# Editing a minibinder against a sigma-70 region 2 domain protein

The target, an RNA polymerase sigma-70 region 2 domain-containing protein from Sphingomonadales (possibly just one domain of it): MRADGVTLGRLMAEAQRGDRRAYAQLLQECAGWLKRFYGRRVPPCQIDDLIQETLMSVHGKRATYDPTRPFLPWLAAIARCSPSAPMAQI

The starting design, a 93-residue minibinder: MKRKRKSRLPTKWIPKFDYAFDQGKGLDGEDAKILVEQFEKSAGVPAEIYAKYLKKLPKKNALRILAFLLARAGDNPEKAEKVREIMRLVRKR

The predicted pose of the binder on its target:
């Protein structure tokens, strides 16, 4: 069973409050979601590199997530803005 | 007779990581704690050694471990940069 956006938002909020296990779980779930997100959008050979770049961006921007807002749109925005993503213009 | 803890010693911690996954424990297993402790201390394992180990794993498993290490890096910029270097080295398959 994959975690939904409400669950991911809760995990990130817990991570922002210092819960390292919640953050580890969040990042692992993000990797799975990003695989599906990029799988529909980029050639398979680029997927793993884009996931790694996006996870580093999530890490760097983690304090900017507003827990009162939906998590998946926030994650998708980061994924589309990844420096190596061919979808950066879309 | 006292049990020898095969693959728990620091010089053998990479095999202990495989053992924890083989037992279904993932990173929460007792053996995986050694790997996490070495990463958190920053004193132990060069990025090249992590990358060499991760390249032997399926890409899905390597990503899970990298995500876990990044979570443990927290706000420490030196540790986050080490994860970035590990990721870069793993890409050079």
């Amino acid at each position: 069973m994959r975690a939904d956006g409400v669950t991911l938002g809760r995990l990130m909020a817990e991570a922002q409050r210092g819960d390292r296990r919640a953050y580890a779980q969040l990042l692992q779930e993000c990797a799975g979601w990003l695989k599906r997100f990029y799988g529909r959008r980029v050639p398979p050979c680029q997927i793993d590199d884009l996931i790694q770049e996006t996870l580093m961006s999530v890490h760097g921007k983690r304090a900017t997530y507003d827990p009162t807002r939906p998590f998946l749109p926030w994650l998708a925005a980061i994924a589309r803005c990844s420096p190596s993503a061919p979808m950066a213009q879309i | 007779m006292k049990r020898k803890r095969k693959s728990r010693l620091p010089t053998k911690w990479i095999p202990k990581f495989d053992y924890a996954f083989d037992q279904g424990k993932g990173l929460d297993g007792e053996d995986a704690k050694i790997l996490v402790e070495q990463f958190e201390k920053s004193a132990g394992v060069p990025a090249e050694i992590y990358a060499k180990y991760l390249k032997k794993l399926p890409k899905k498993n390597a990503l899970r471990i990298l995500a876990f290490l990044l979570a443990r890096a927290g706000d420490n910029p030196e540790k986050a940069e080490k994860v970035r270097e590990i990721m870069r080295l793993v890409r050079k398959r």

The site is helical. The target's L27, I51, L55 and M56 offer a hydrophobic surface, joined by Y23, A24 and H59, with basic R20 and R62 and acidic D48, D49 and E53 around it. The binder meets this surface mainly with helices 4 and 5 and the loop between them.

Structures and outcomes alike are computed here, not measured at the bench. Each mutant is made from the incumbent, the best design so far, and compared with it. All edits are to the binder.

## D28E + A67W

Binder D28 sits in a loop without steady target contact, while A67, on helix 4, rests against target L27. According to the structural model, the pair sharply decreases binding. No reliable pose emerges. An indole may be too large for the space beside target L27, though D28E is not tested separately.

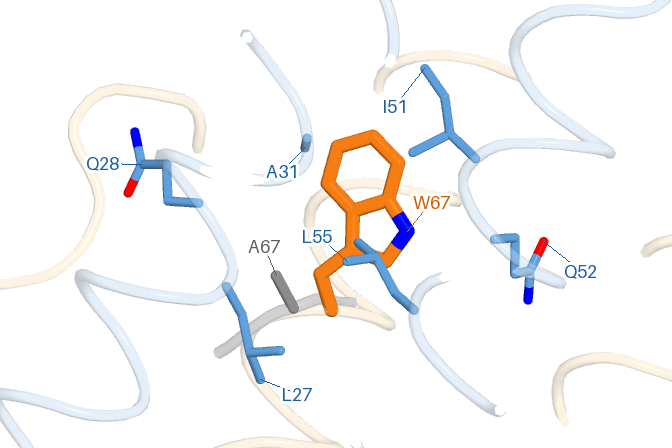
A67W near target L27, Q28, I51 and L55, with the old side chain gray, the new one orange and target residues blue. These views use one predicted model apiece and draw its polar contacts as dashes; only those that persist from model to model count as bonds in the text.

## R64W + A71L

On helix 4, R64 grazes target Q28 and A71 lies against target Y23 and A24. This mutant's predicted grip is looser than before. W64 packs on target A24 and Q28, and L71 on R20 and Y23, but the pose shifts. Binder E40 loses its salt bridge to target R20, and L63 and L70 leave target I51 and L27, respectively. The added bulk probably pushes the helix out of its seat.

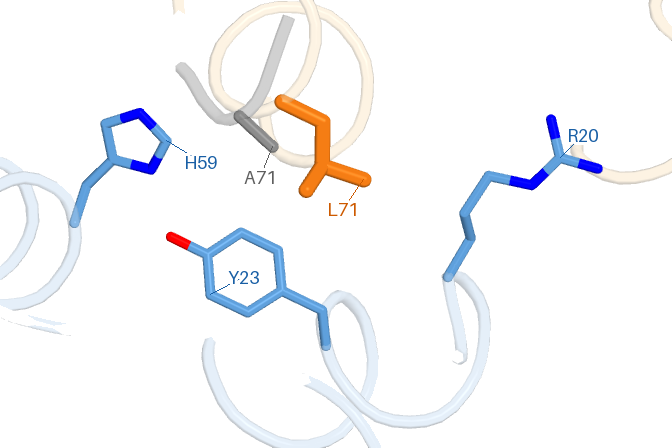
A71L near target R20, Y23 and H59, with the old binder laid onto the new pose.

## G26V + A67I

Binder G26 is a loop residue with no lasting target contact, and A67 touches target L27. The predicted effect of these edits is to strengthen binding, and the mutant becomes the incumbent. I67 keeps target L27 and reaches Q28 and L55, while V26 stays off the target. Binder R72 now packs on target R20, although L63 and L70 let go of I51 and L55. A branched hydrocarbon filling this hydrophobic patch is the likeliest explanation, but the edits are not separated.

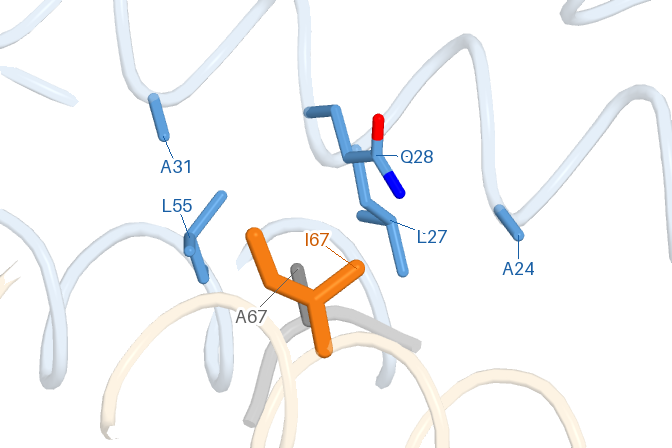
A67I among target A24, L27, Q28, A31 and L55.

## L27D

The binder's own L27 lies in a loop and has no steady contact with the target. With L27D, the design is expected to bind about as before, so the incumbent stays. The aspartate finds no partner either, which presumably explains why so different a side chain is tolerated.

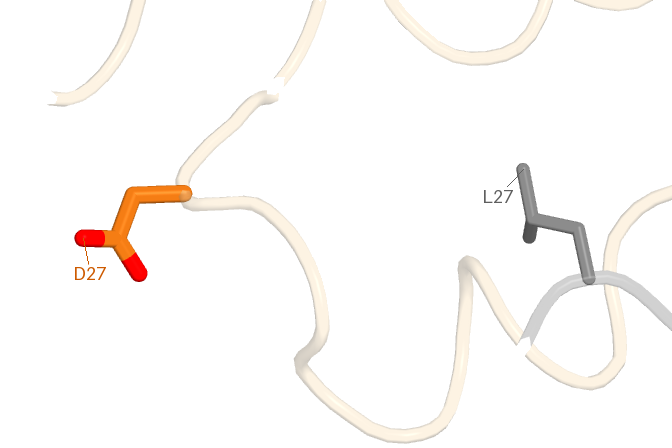
L27D, with the old binder laid onto the new pose and no target residue close enough to draw.

## L54F

Binder L54, on helix 3, is also off the interface. L54F leaves modelled binding essentially as it is and is not kept. F54 stays clear of the target. Elsewhere, binder L63, L66 and L70 pick up target I51, Q52 and L55, respectively, while the K59 salt bridge to target D48 and the R72 packing on target R20 lapse. These changes may cancel or may simply matter little.

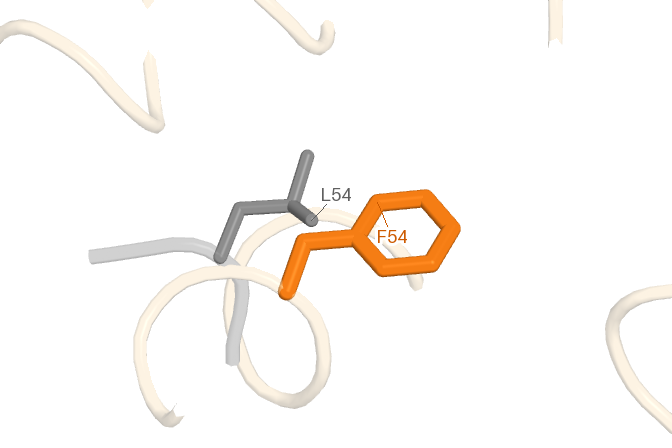
L54F, with the old binder laid onto the new pose and no target residue near enough to show.

## A71I + M87L

In the incumbent, A71 touches target A24, and M87, on helix 5, lies across target Q52 and M56. In this binder, the pair reduces predicted binding. L87 keeps the methionine's partners, whereas I71 spreads onto target R20 and Y23 as well as A24, and binder R72 stops packing on R20. Crowding at position 71 is plausible, though this mutant alone cannot show it.

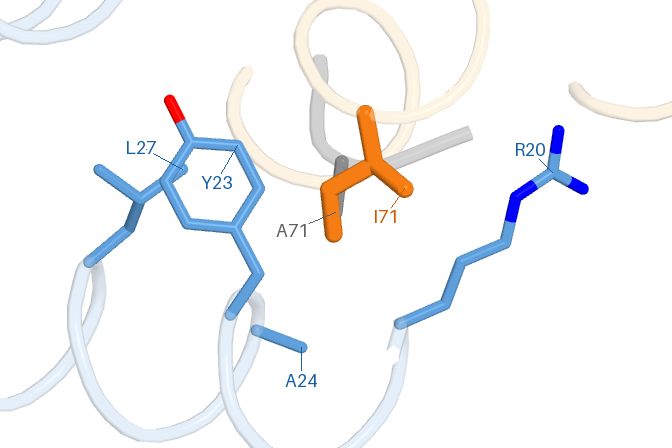
A71I beside target R20, Y23, A24 and L27.

## L70W + R84F

Binder L70, on helix 4, nestles among target L27, M56 and H59, and R84, on helix 5, leans on M56. The model has these edits decreasing binding severely, with no dependable placement of the binder. Leucine already fits closely here, so tryptophan may overfill the space. Phenylalanine also replaces a flexible, charged chain with a rigid ring, and either edit could be responsible.

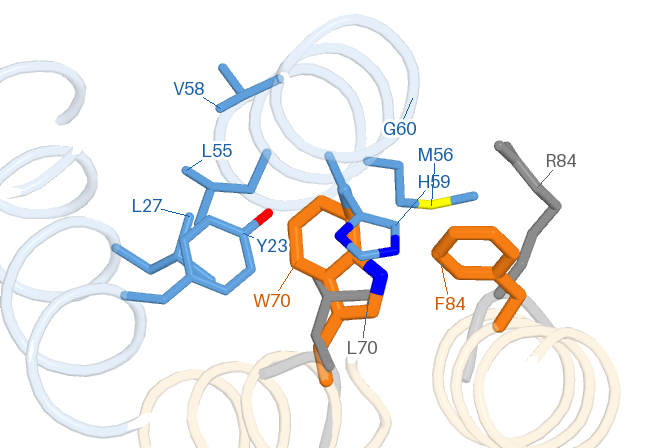
L70W + R84F near target Y23, L27, L55, M56 and H59.

## A71I

This time A71, which touches target A24, changes alone. The computed grip is looser than the incumbent's. I71 contacts target R20 and A24, and binder R72 again loses its packing on R20. New contacts elsewhere, including binder L66 on target Q52 and V83 on target M56, do not compensate. This edit is enough to account for the A71I + M87L result. Taken with A71L, it suggests that helix 4 passes too close to the target here for a large side chain.

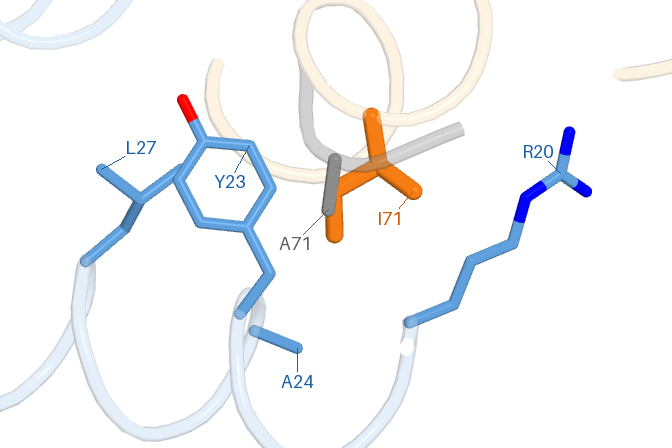
A71I on its own, facing target R20, Y23, A24 and L27.

## L66H + D75Y + V83F

Binder L66 (helix 4) and V83 (helix 5) only brush target Q52 and M56, respectively, while D75, in the connecting loop, forms a salt bridge with target R62. Together the edits are predicted to weaken binding greatly, and the model cannot settle on a complex. The mutant removes a charge pair and puts three rings at the interface, so crowding is plausible, but no single edit can be blamed.

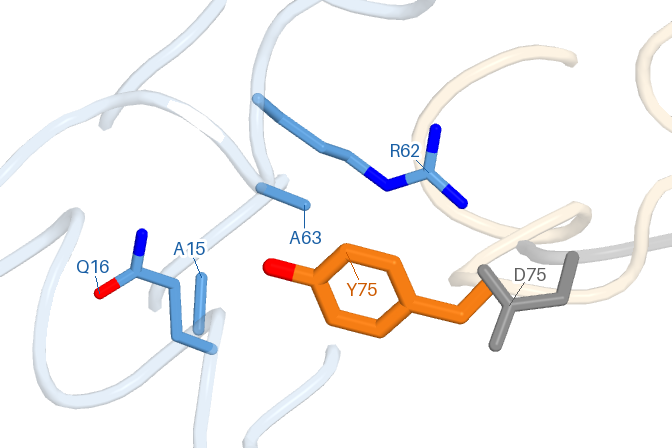
D75Y near target A15, Q16, R62 and A63.

## M87L

Binder M87, which rests on target Q52 and M56, now changes by itself. The design is predicted to bind no differently, and the edit is dropped. L87 holds the same partners, so a medium-sized hydrophobic chain seems sufficient. Among other small rearrangements, binder R91 loses its salt bridge to target D49 without evident cost.

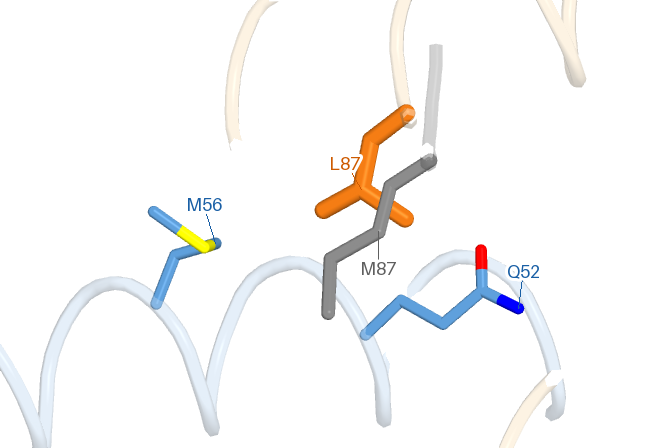
M87L against target Q52 and M56.

## I67Q + A71D + R72D

Along helix 4, I67 covers target L27, Q28 and L55, A71 touches target A24, and R72 lies against target R20 despite their like charges. This combination weakens modelled binding drastically and yields no trustworthy pose. Aspartate at 72 might in principle pair with target R20. However, polar groups at 67 and 71 would have to shed water against a largely nonpolar surface, which probably outweighs any such benefit.

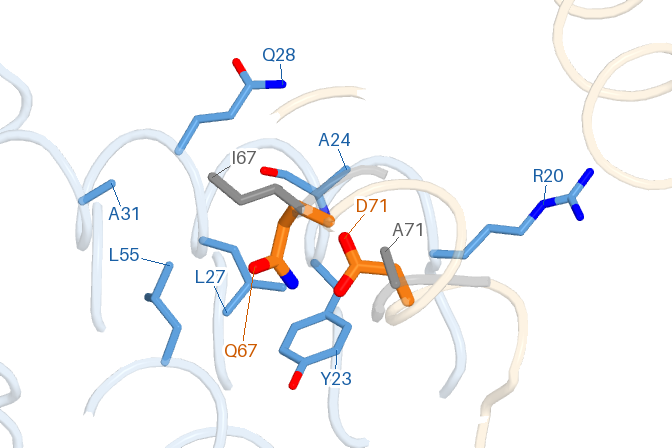
I67Q + A71D near target R20, A24, L27, Q28 and L55, with the variant laid onto the earlier design's pose.

## I67M + D75Q + M87L

Binder I67 packs on target L27, Q28 and L55, D75 pairs with target R62, and M87 contacts target Q52 and M56. Here the three edits greatly reduce predicted binding, again leaving the pose uncertain. M87L is neutral alone, so suspicion falls on the other two. Flexible methionine may fill the patch less well than isoleucine, or glutamine may suit the loop poorly.

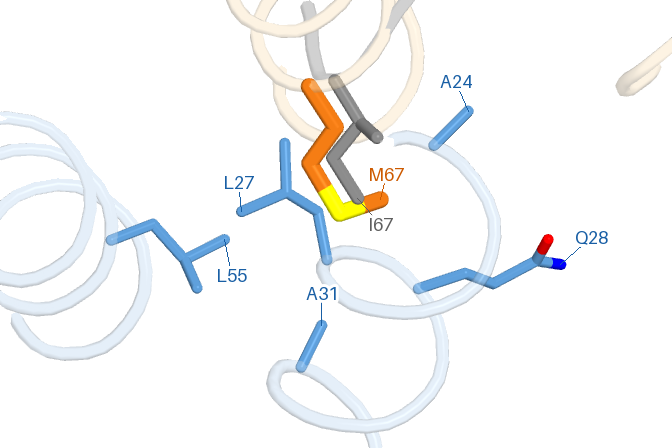
I67M among target A24, L27, Q28, A31 and L55.

## A80I

Binder A80, on helix 5, barely reaches target M56 and H59. The model indicates that A80I increases binding, and this mutant takes over as the incumbent. I80 packs against target H59. Since the edit stands alone, the gain belongs to it, probably because the longer hydrocarbon closes a gap beside the histidine ring.

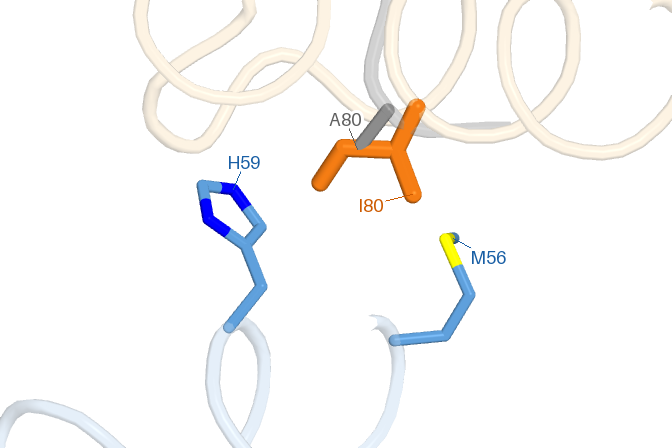
A80I beside target M56 and H59.

## G44P + E78R + V83I

Binder G44 is in a loop, E78 and V83 are on helix 5, and none touches the target steadily in the incumbent. The mutant's predicted grip is tighter, and all three edits carry forward. I83 now packs on target M56, and binder F68 settles onto target A24. P44 and R78 remain off the target. The extra carbon at 83 is the most direct explanation, but a stiffer loop or the changed charge could contribute.

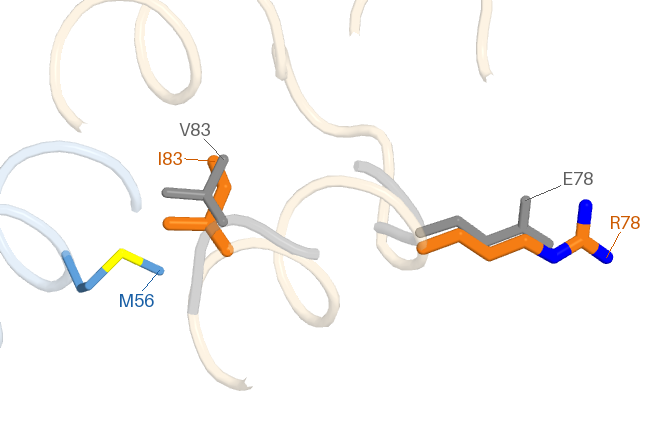
V83I + E78R, with target M56 drawn.

## I80Q + R91D

On helix 5, I80 packs against target H59, and R91 both packs on and forms a salt bridge with target D49. These edits weaken computed binding by a wide margin. Q80 still touches H59, though with a more polar chain, and D91 puts a negative charge close to D49. Because that salt bridge lapses harmlessly in M87L, repulsion or poorer packing at 80 seems a better explanation than its loss alone.

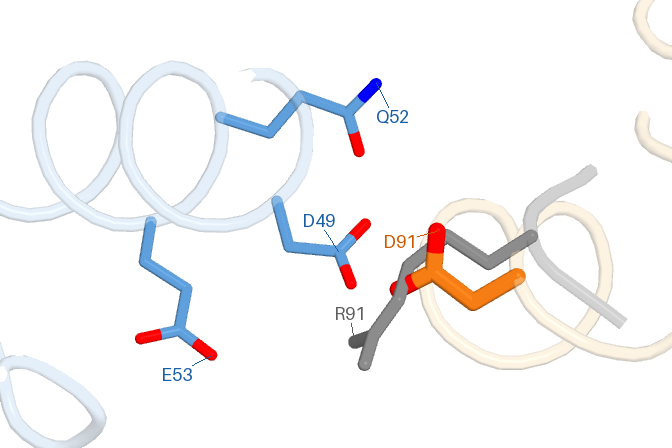
R91D near target D49, Q52 and E53.

## L27D + M87L

Binder L27 remains away from the target, and M87 sits on target Q52 and M56. With both edits, the design is expected to bind much as before, so neither is adopted. D27 makes no steady contact and L87 keeps both partners, echoing the single mutants. Binder F68 and A71 slip off target A24 and K59 loses its salt bridge to target D48, with no apparent penalty.

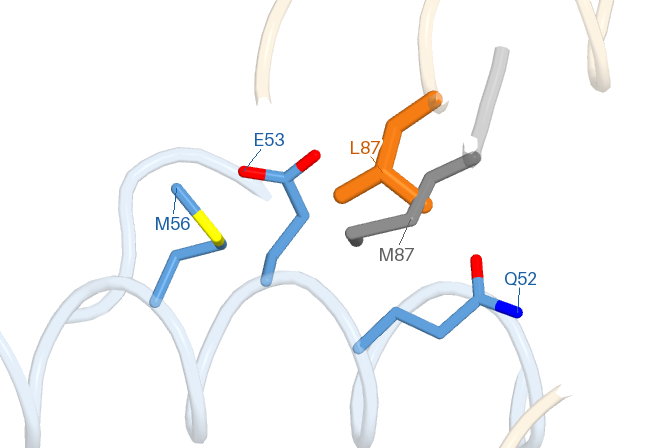
M87L near target Q52, E53 and M56.

## D75S

Binder D75 forms the loop's salt bridge with target R62. D75S leaves predicted binding about where it is, and the incumbent stands. Serine hydrogen-bonds to R62 instead, suggesting that a small polar partner is enough. Loss of charge alone is therefore unlikely to explain the poor predictions for the mutants carrying D75Y and D75Q.

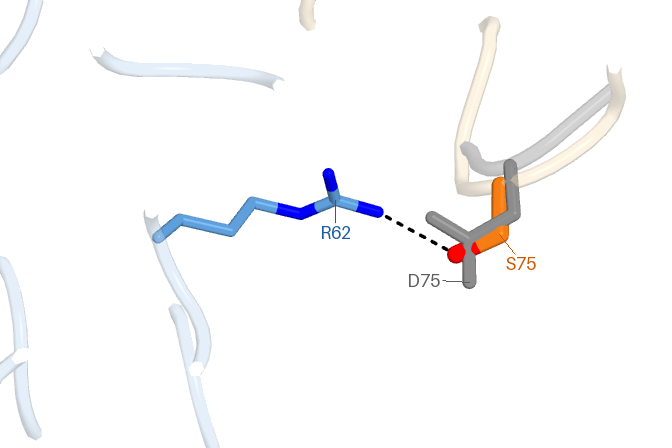
D75S beside target R62.

## The resulting design

The best design carries G26V + G44P + A67I + E78R + A80I + V83I. It has a confidently modelled interface and is predicted to bind far better than the start.

Its sequence: MKRKRKSRLPTKWIPKFDYAFDQGKVLDGEDAKILVEQFEKSAPVPAEIYAKYLKKLPKKNALRILIFLLARAGDNPRKIEKIREIMRLVRKR

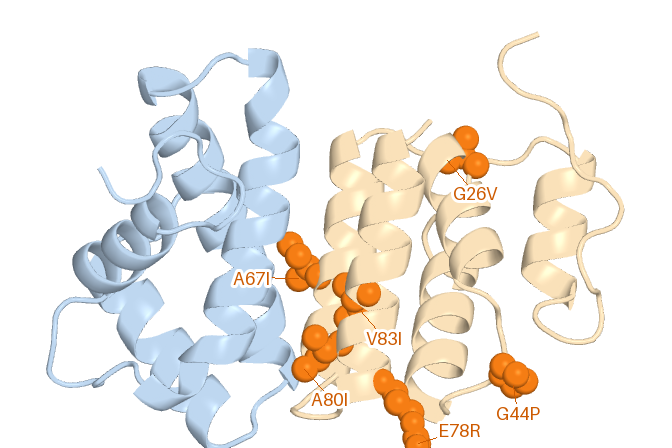
The whole final complex, with the target pale blue, the binder pale orange and side chains that differ from the start as orange spheres.

## What this target wants

The predictions favor medium-sized aliphatic side chains over the target's hydrophobic surface. On binder helix 4, that means isoleucine at 67 against target A24, L27, Q28 and L55, leucine at 70 against L27, L55, M56 and H59, and a small alanine at 71 facing A24. On helix 5, it means isoleucine at 80 on target H59, isoleucine at 83 on M56, and methionine or leucine at 87 on Q52 and M56. Of the added isoleucines, only I80 has its benefit isolated.

At the rim, the favored design pairs binder E40, K59 and R91 with target R20, D48 and D49, respectively, although the last two salt bridges come and go at little predicted cost. Either aspartate or serine at 75 suits target R62. Binder positions 27 and 54 tolerate the edits tried but offer no gain.

The clearest thing to avoid is a bulky side chain at binder position 71. On evidence from combined edits only, the predictions also disfavor tryptophan at 67 or 70, polar residues at 67, 71 or 80, and an acid at 91 facing target D49.